Target, a DsrE family protein from Pygmaiobacter massiliensis: MIKAVFHIDDAERWQMVFKNVENLLAYYADKSELAQIEIVSNGNAVVPLAQKDVAFSAAVETLTQKDVLVCACANALRGWEISAKDLLPNVNIVPAGVVELVEKQRDGYAYIKP

Starting antibody Fv: VH: QVQLVQSGAEVKKPGASVKVSCKASGYSFNRFAISWVRQAPGQGLEWMGVIRPSGITTYAQKLQGRVTMTTDTSTSTAYMELRSLRSDDTAVYYCARVKHYQLDVWGQGTTVTVSS VL: DIQMTQSPSSLSASVGDRVTITCRASEDISGYLSWYQQKPGKAPKLLIYAADFLDTGVPSRFSGSGSGTDFTLTISSLQPEDFATYYCQQDYPGSTFGQGTKLEIK

Folding the sequences together gives this model.
Amino acid sequence: MIKAVFHIDDAERWQMVFKNVENLLAYYADKSELAQIEIVSNGNAVVPLAQKDVAFSAAVETLTQKDVLVCACANALRGWEISAKDLLPNVNIVPAGVVELVEKQRDGYAYIKP
Amino acid sequence: QVQLVQSGAEVKKPGASVKVSCKASGYSFNRFAISWVRQAPGQGLEWMGVIRPSGITTYAQKLQGRVTMTTDTSTSTAYMELRSLRSDDTAVYYCARVKHYQLDVWGQGTTVTVSS
Amino acid sequence: DIQMTQSPSSLSASVGDRVTITCRASEDISGYLSWYQQKPGKAPKLLIYAADFLDTGVPSRFSGSGSGTDFTLTISSLQPEDFATYYCQQDYPGSTFGQGTKLEIK
């Protein structure tokens, strides 16, 4: 099993993150190896998670159906005045994105910032 | 459904040890930590410690040296062992899944009675 | 260890009342604060995490607020099923619970 945590802090980078996560999943599926993947968003990258754009929502749903955790930093959400009910389904809220990133690396996750 | 199912009640003498099991189902066991919390009769919740998927443990200071937390990933089971039992260790012992620092799913509890 | 102090220790109230329970940390916990509800003979249930986010399925009459060291749980209009004991917890590594607040029917 491989473990990877993706960090996104700029909303313009979401398409690269989606592509990289999909490529990683496909590579290890071809190897019959499980991939345990989490995406941690902070900064303005939390904003698209509340905008209800159809294509973006579908991309997030596709990843969560593949057991990818999609997380938003609570401090970033407060800074953008986003409430939990504004978020897409199955988005997880973590108290602080930077702490989540450190703690996942302590648990053996590779850190990836596309 | 995510579930944590704990081993049955135990009665112990002072000075003995107890080992409580917590079997997880319905999620990838390696994804989240397991925390242990106890509650003496009529008292509040007392955090005992946490075991991370990496095997790293953190214990409450008052229990350092007496508690050991382990996991068996092949059976998706967490264990808590408390040694050198005293009468004030009589409590209900809970395991809980730690999801992003919150204890979002709890076991049913295991009553441990230490009779003097 | 961080000390968590809840107030009040117990509270009597009627259905429909607004109640407030407070929790104070001995040092800044940066919003790493959860609230739990526990009914007699049952395991605790998560209500609120990250100080002010409701867990899935928790009624909107529950709300959390605060930052730093001072935190509040509010129930805007008590229902019969809300009579329980409530605990705050700082959930940063080295976790600690408050002593609990028992909410009883008047």

The site spanned helices, strands and loops. CDR-H1 lay against target Gln36, Asp67 and Leu69, while CDR-H2 faced the charged helix carrying Glu103, Arg106 and Asp107. CDR-H3 and the light chain shared the target stretch from Asn92 to Glu100, and CDR-L2 also reached the helix around Arg78.

Antibody residues are labelled heavy or light, and numbering is sequential along each chain. All structures and binding effects were computed rather than measured.

## Variant 1: heavy 54 and 100

Heavy S54H/H100Y ranked about level with the start, which remained the running best. Heavy His54 traded the serine's hydrogen bond to target Asp107 for contact with target Lys3. Heavy Tyr100 still rested on target Asn92 and Val94 and added Cys71, but its contact with target Glu100 became packing in place of a hydrogen bond. Elsewhere, heavy Arg52 released target Glu103 and light Tyr92 bonded to it. The gains and losses may have cancelled.

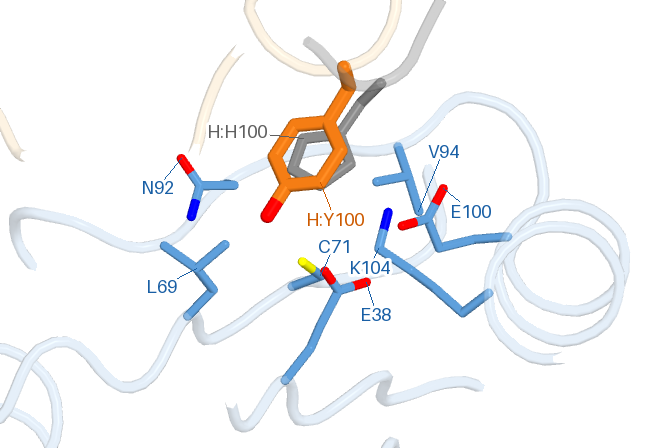
Heavy H100Y, with the old side chain in gray, the new one in orange, and target residues including Cys71, Asn92, Val94 and Glu100 in blue. Only one of the repeated predictions is pictured each time, with dashes for its possible hydrogen bonds; the description keeps to bonds found in a majority of the models.

## Variant 2: light 32 and 52

With light Y32D/D52N, predicted affinity fell, and the pair was dropped. Light Tyr32 had covered target Pro95, Ala96 and Val99, whereas aspartate only grazed the proline. Neutral light Asn52 could not keep the salt bridge to target Arg78. Uncovering a nonpolar patch and removing a charge pair were both plausible costs, though their shares could not be separated.

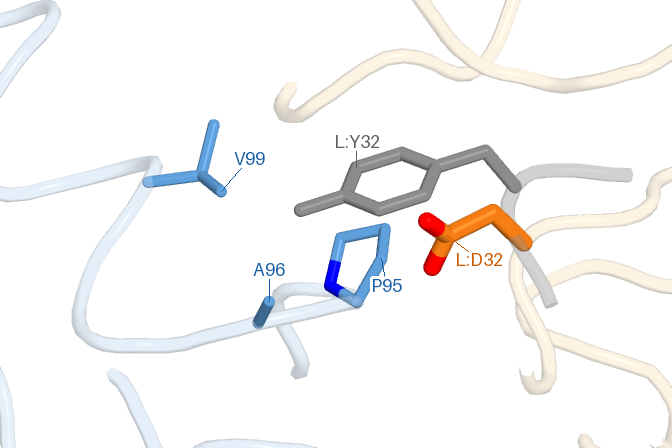
Light Y32D beside target Pro95, Ala96 and Val99.

## Variant 3: heavy 31 and 101

Heavy R31P/Y101L ranked worse than the start and was set aside. Heavy Arg31 had lain along target Gln36 and Leu69 and bonded to the Asp67 backbone. Proline, short and without a hydrogen-bond donor, made no lasting contact. Heavy Leu101 merely brushed target Pro95 and Val99, where the tyrosine had rested against Pro95 and Glu103. Both replacements appeared to lack the necessary reach.

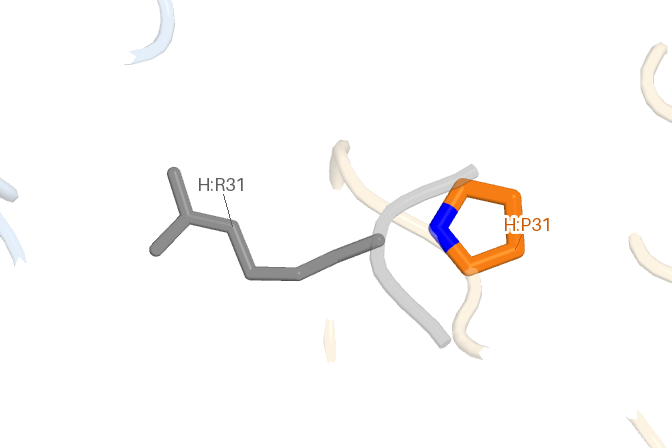
Heavy R31P, with the old binder overlaid on the new pose and no target residue near enough to draw.

## Variant 4: heavy 56 and light 31

Predicted binding was stronger for heavy I56E/light G31N, which became the running best. Heavy Ile56 had hardly reached target Arg106, but glutamate formed a salt bridge with it. Light Asn31 settled against target Pro95 and hydrogen-bonded to its backbone, where glycine had made no stable contact. Together these additions seemed to outweigh the lost bond between heavy Ser54 and target Asp107 and the lost contact between light Phe53 and target Leu77.

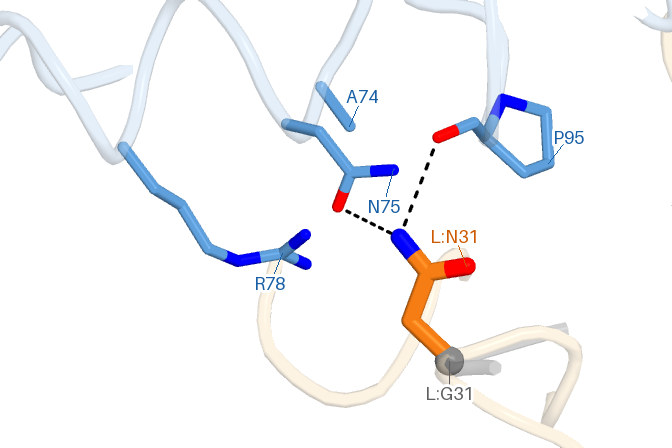
Light G31N with target Ala74, Asn75, Arg78 and Pro95.

## Variant 5: light 32

The single mutation light Y32F was expected to enhance affinity and was carried forward. In the running best, light Tyr32 had packed only against target Pro95, while phenylalanine also covered Ala96 and Val99. Removing the hydroxyl probably let the ring sit more comfortably on this nonpolar patch. Heavy Tyr101 also gained hydrogen bonds to target Glu100, so some of the benefit may have been indirect.

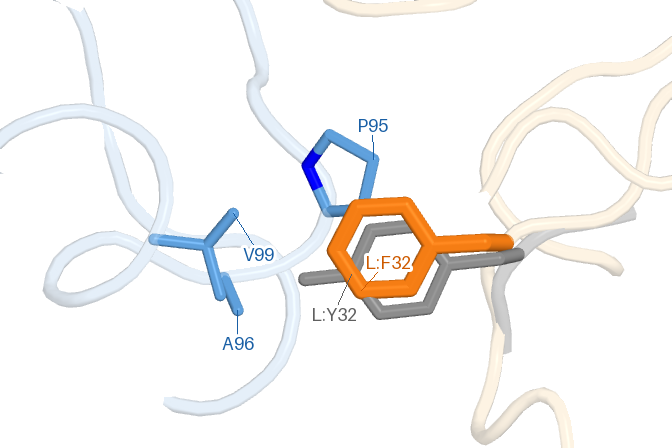
Light Y32F next to target Pro95, Ala96 and Val99.

## Variant 6: heavy 100 and light 31

Heavy H100E/light N31Q gave weaker predicted binding and was not kept. Heavy His100 had hydrogen-bonded to target Glu100 and leaned on target Asn92 and Val94. The new glutamate paired with target Lys104, but it also sat close to target Glu38 and Glu100, where repulsion was likely. Light Gln31, a methylene longer than asparagine, turned to target Arg78 and gave up bonds to target Asn75 and the Pro95 backbone.

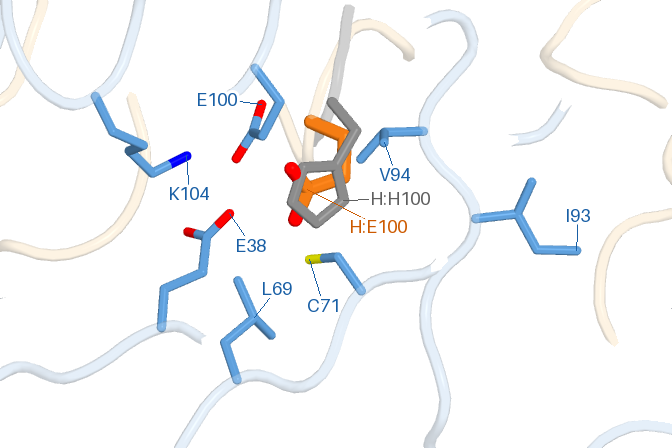
Heavy H100E among target residues including Glu38, Val94, Glu100 and Lys104.

## Variant 7: heavy 31 and light 52

Predicted affinity fell with heavy R31S/light D52W, leaving the running best in place. Heavy Ser31 bonded to target Gln36 but lost arginine's packing, its salt bridge to target Asp67 and its bonds to the target backbone. Light Trp52 spread over target Ala74, Asn75 and Arg78 at the expense of the Arg78 salt bridge. The added aromatic surface apparently did not repay the polar losses across the two positions.

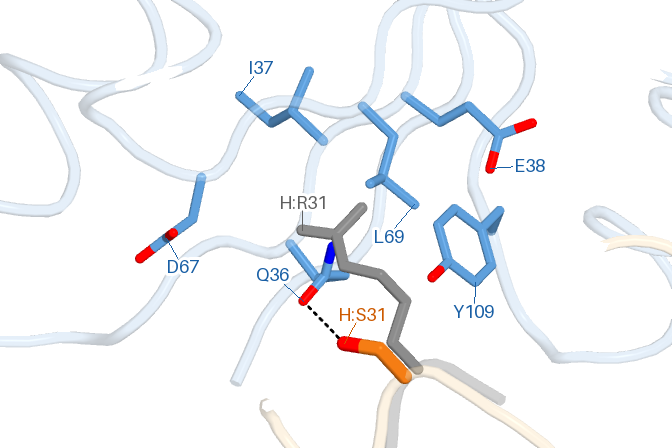
Heavy R31S near target Gln36, Ile37, Asp67 and Leu69.

## Variant 8: heavy 101 and 102

Heavy Y101H/Q102K ranked better and took over as the running best. Heavy His101 stayed on target Pro95 and hydrogen-bonded to Glu103, giving up the tyrosine's contacts with target Val99 and Glu100. Heavy Lys102 just skimmed target Ile93, where glutamine had had no regular partner. Heavy Arg52 also lost its salt bridge to target Glu103. These contacts did not readily explain the gain, and neither mutation was tested alone.

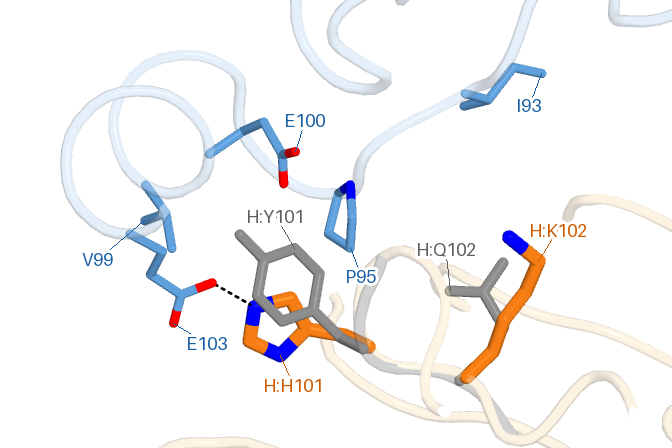
Heavy Y101H/Q102K with target Ile93, Pro95, Val99, Glu100 and Glu103.

## Variant 9: heavy 33 and 54

Heavy A33G/S54N left predicted affinity essentially unchanged and was not adopted. Neither alanine nor glycine at heavy 33 engaged the target consistently. Heavy Asn54 reached the backbone of target Arg106 with a hydrogen bond, where serine had only brushed Arg106 and Asp107.

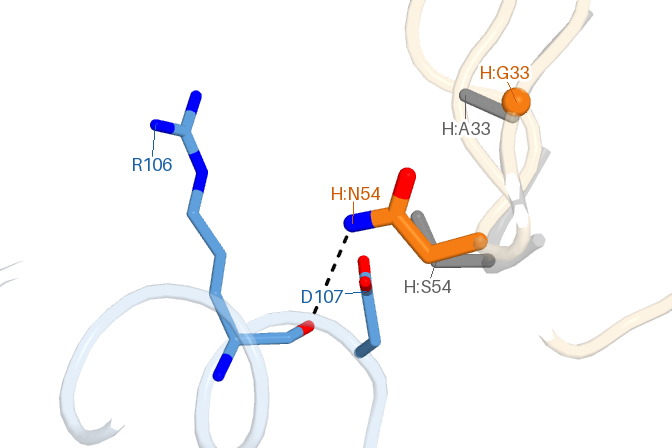
Heavy A33G/S54N with target Arg106 and Asp107.

## Variant 10: heavy 30 and 31

For heavy N30T/R31Q, predicted binding was about the same, so the running best stood. Heavy Thr30 lost asparagine's contact with target Met1 but bonded to target Gln36 through its backbone as well as its side chain. Heavy Gln31 preserved the packing on target Gln36 and Leu69 and hydrogen-bonded to Asp67. In this pairing, a long neutral polar side chain seemed able to stand in for arginine.

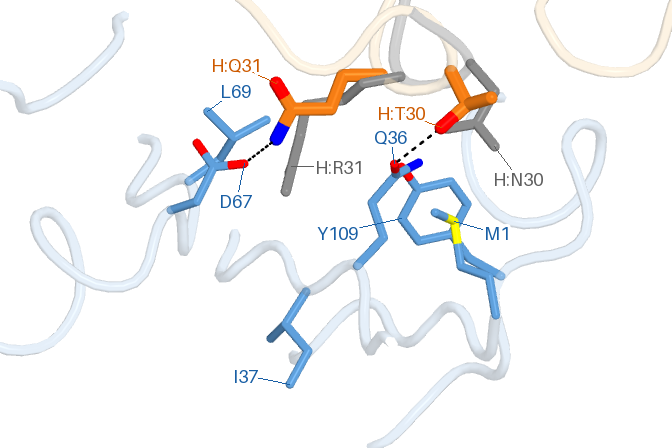
Heavy N30T/R31Q beside target Met1, Gln36, Asp67 and Leu69.

## Variant 11: heavy 30 and 54

Heavy N30T/S54N ranked alongside the running best without replacing it. Heavy Thr30 again exchanged contact with target Met1 for an added bond to Gln36. Heavy Asn54 bonded to the target Arg106 backbone and leaned on Asp107. Such hydrogen bonds compete with water, which may be why they brought no net benefit.

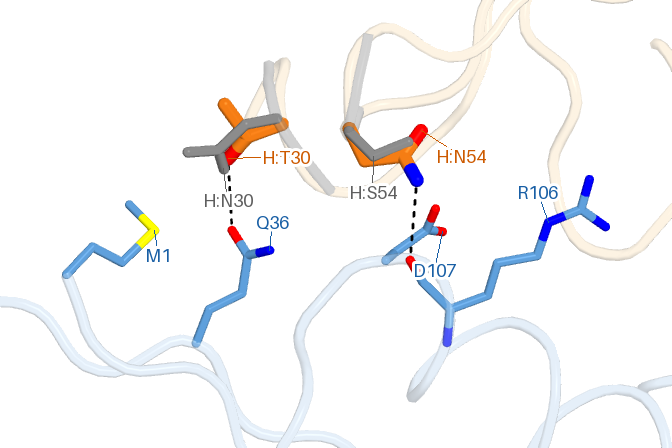
Heavy N30T/S54N with target Met1, Gln36, Arg106 and Asp107.

## Variant 12: heavy 31 and 54

Predicted affinity held steady with heavy R31Q/S54N, and neither mutation was kept. Heavy Gln31 stayed against target Gln36 and Leu69 and used its backbone to bond to target Lys104, but arginine's links to target Ile37 and Asp67 were gone. Heavy Asn54 again met target Arg106 and Asp107, and heavy Ser28 gained a bond to target Gln36. The Asp67 salt bridge thus looked replaceable.

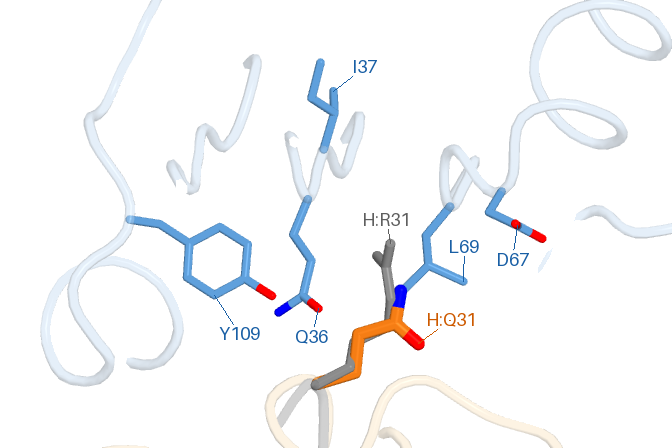
Heavy R31Q with target Gln36, Ile37, Asp67, Leu69 and Tyr109.

## Variant 13: heavy 54

On its own, heavy S54N ranked about the same, and serine was retained. Asparagine again replaced a glancing contact with a hydrogen bond to the target Arg106 backbone. Its neutrality in isolation suggested that its earlier partners, heavy A33G, N30T and R31Q, were also close to neutral.

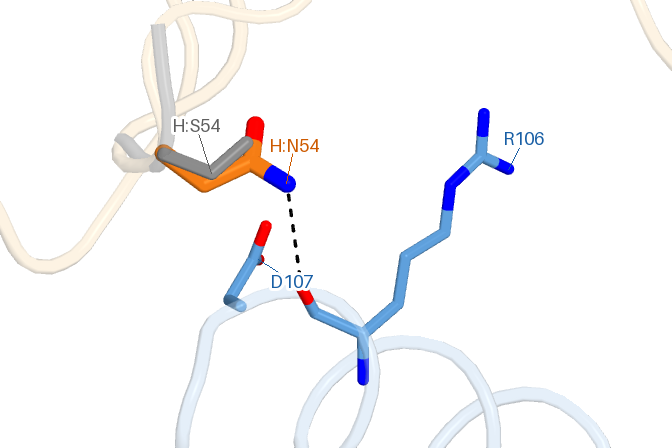
Heavy S54N next to target Arg106 and Asp107.

## Variant 14: light 31 and 50

Light N31W/A50L was expected to reduce affinity sharply and was discarded. Light Trp31 lay against target Arg78, abandoning asparagine's packing and backbone bond at target Pro95. Light Leu50 kept the contacts alanine had made with target Arg78 and Pro95. Farther away, heavy Arg31 lost its salt bridge to target Asp67, and heavy Arg52 its bond to the target Glu103 backbone. The combined bulk may have shifted the whole Fv.

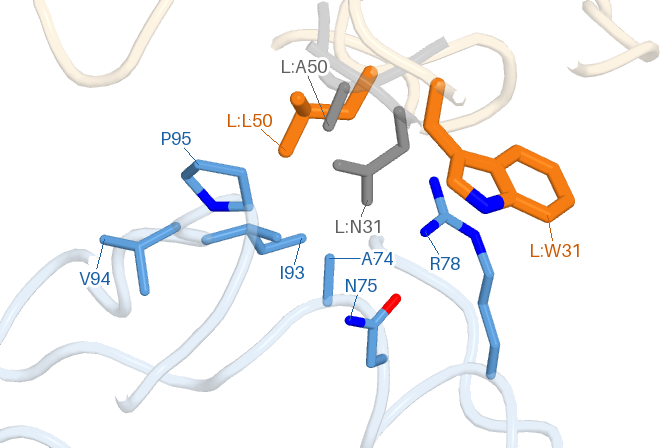
Light N31W/A50L among target residues including Asn75, Arg78, Ile93 and Pro95.

## Variant 15: heavy 31 and 100

Heavy R31F/H100K ranked far worse than the running best and went no further. Heavy Phe31 lay on target Gln36, Asp67 and Leu69 but could make none of arginine's polar bonds. Heavy Lys100 formed salt bridges with target Glu38 and Glu100, yet it left target Asn92 and approached the like-charged target Lys104. Heavy Glu56 also lost its bridge to target Arg106 and ended up near target Asp107. The new charge pairs were apparently outweighed by this wider disruption.

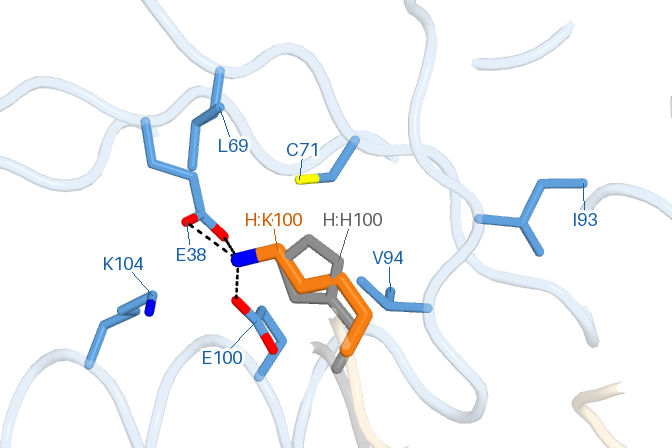
Heavy H100K near target Glu38, Val94, Glu100 and Lys104.

## Variant 16: heavy 32

With heavy F32Q, predicted binding was weaker, so phenylalanine stayed. Its ring had rested on target Leu69, which glutamine scarcely reached. As the only mutation in this variant, it pointed to the value of nonpolar cover over that leucine.

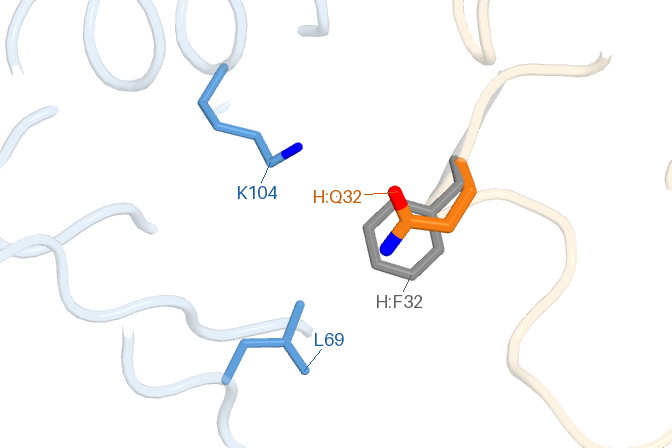
Heavy F32Q beside target Leu69 and Lys104.

## The overall best

The best design was variant 8, carrying heavy I56E/Y101H/Q102K and light G31N/Y32F. It ranked far better than the start, and its interface was predicted with confidence.

Final sequence: VH: QVQLVQSGAEVKKPGASVKVSCKASGYSFNRFAISWVRQAPGQGLEWMGVIRPSGETTYAQKLQGRVTMTTDTSTSTAYMELRSLRSDDTAVYYCARVKHHKLDVWGQGTTVTVSS VL: DIQMTQSPSSLSASVGDRVTITCRASEDISNFLSWYQQKPGKAPKLLIYAADFLDTGVPSRFSGSGSGTDFTLTISSLQPEDFATYYCQQDYPGSTFGQGTKLEIK

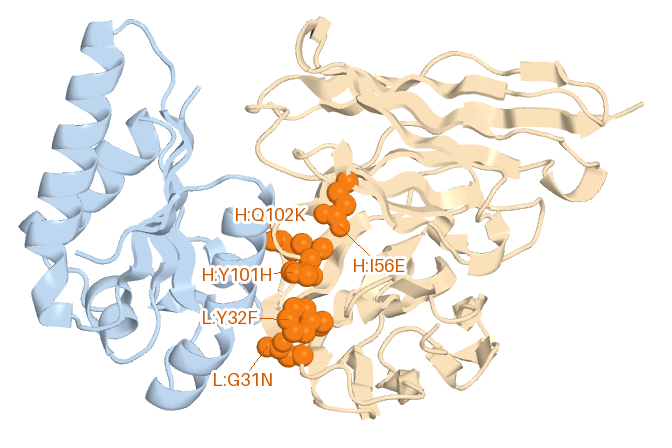
The whole final complex, with the target in pale blue, the binder in pale orange and the side chains that differ from the start as orange spheres.

## What this target wants

The predictions favored aromatic cover on the target's nonpolar patches, with light Phe32 over target Pro95 and Val99 and heavy Phe32 on target Leu69. Both had support from single mutations.

Evidence from paired mutations favored acidic side chains opposite the target's arginines, with heavy Glu56 at target Arg106 and light Asp52 at target Arg78. It also favored a compact amide at light 31 for the target Pro95 backbone, and heavy His101, bonded to target Glu103, together with heavy Lys102. Heavy 31 did best with a long polar side chain, arginine or glutamine, along target Gln36 and Leu69. Heavy 100, facing mixed charges, appeared to suit histidine or tyrosine. The changes tried at heavy 30, 33 and 54 made little difference.

The predictions disfavored swapping either position 32 ring for the polar side chains tried. They also went against variants with a full charge of either sign at heavy 100, a short or purely nonpolar residue at heavy 31, leucine at heavy 101, or added bulk at light 31 and 50, although each of those came with a second mutation. An extra hydrogen bond or salt bridge did not reliably raise predicted affinity, particularly when a like charge lay nearby.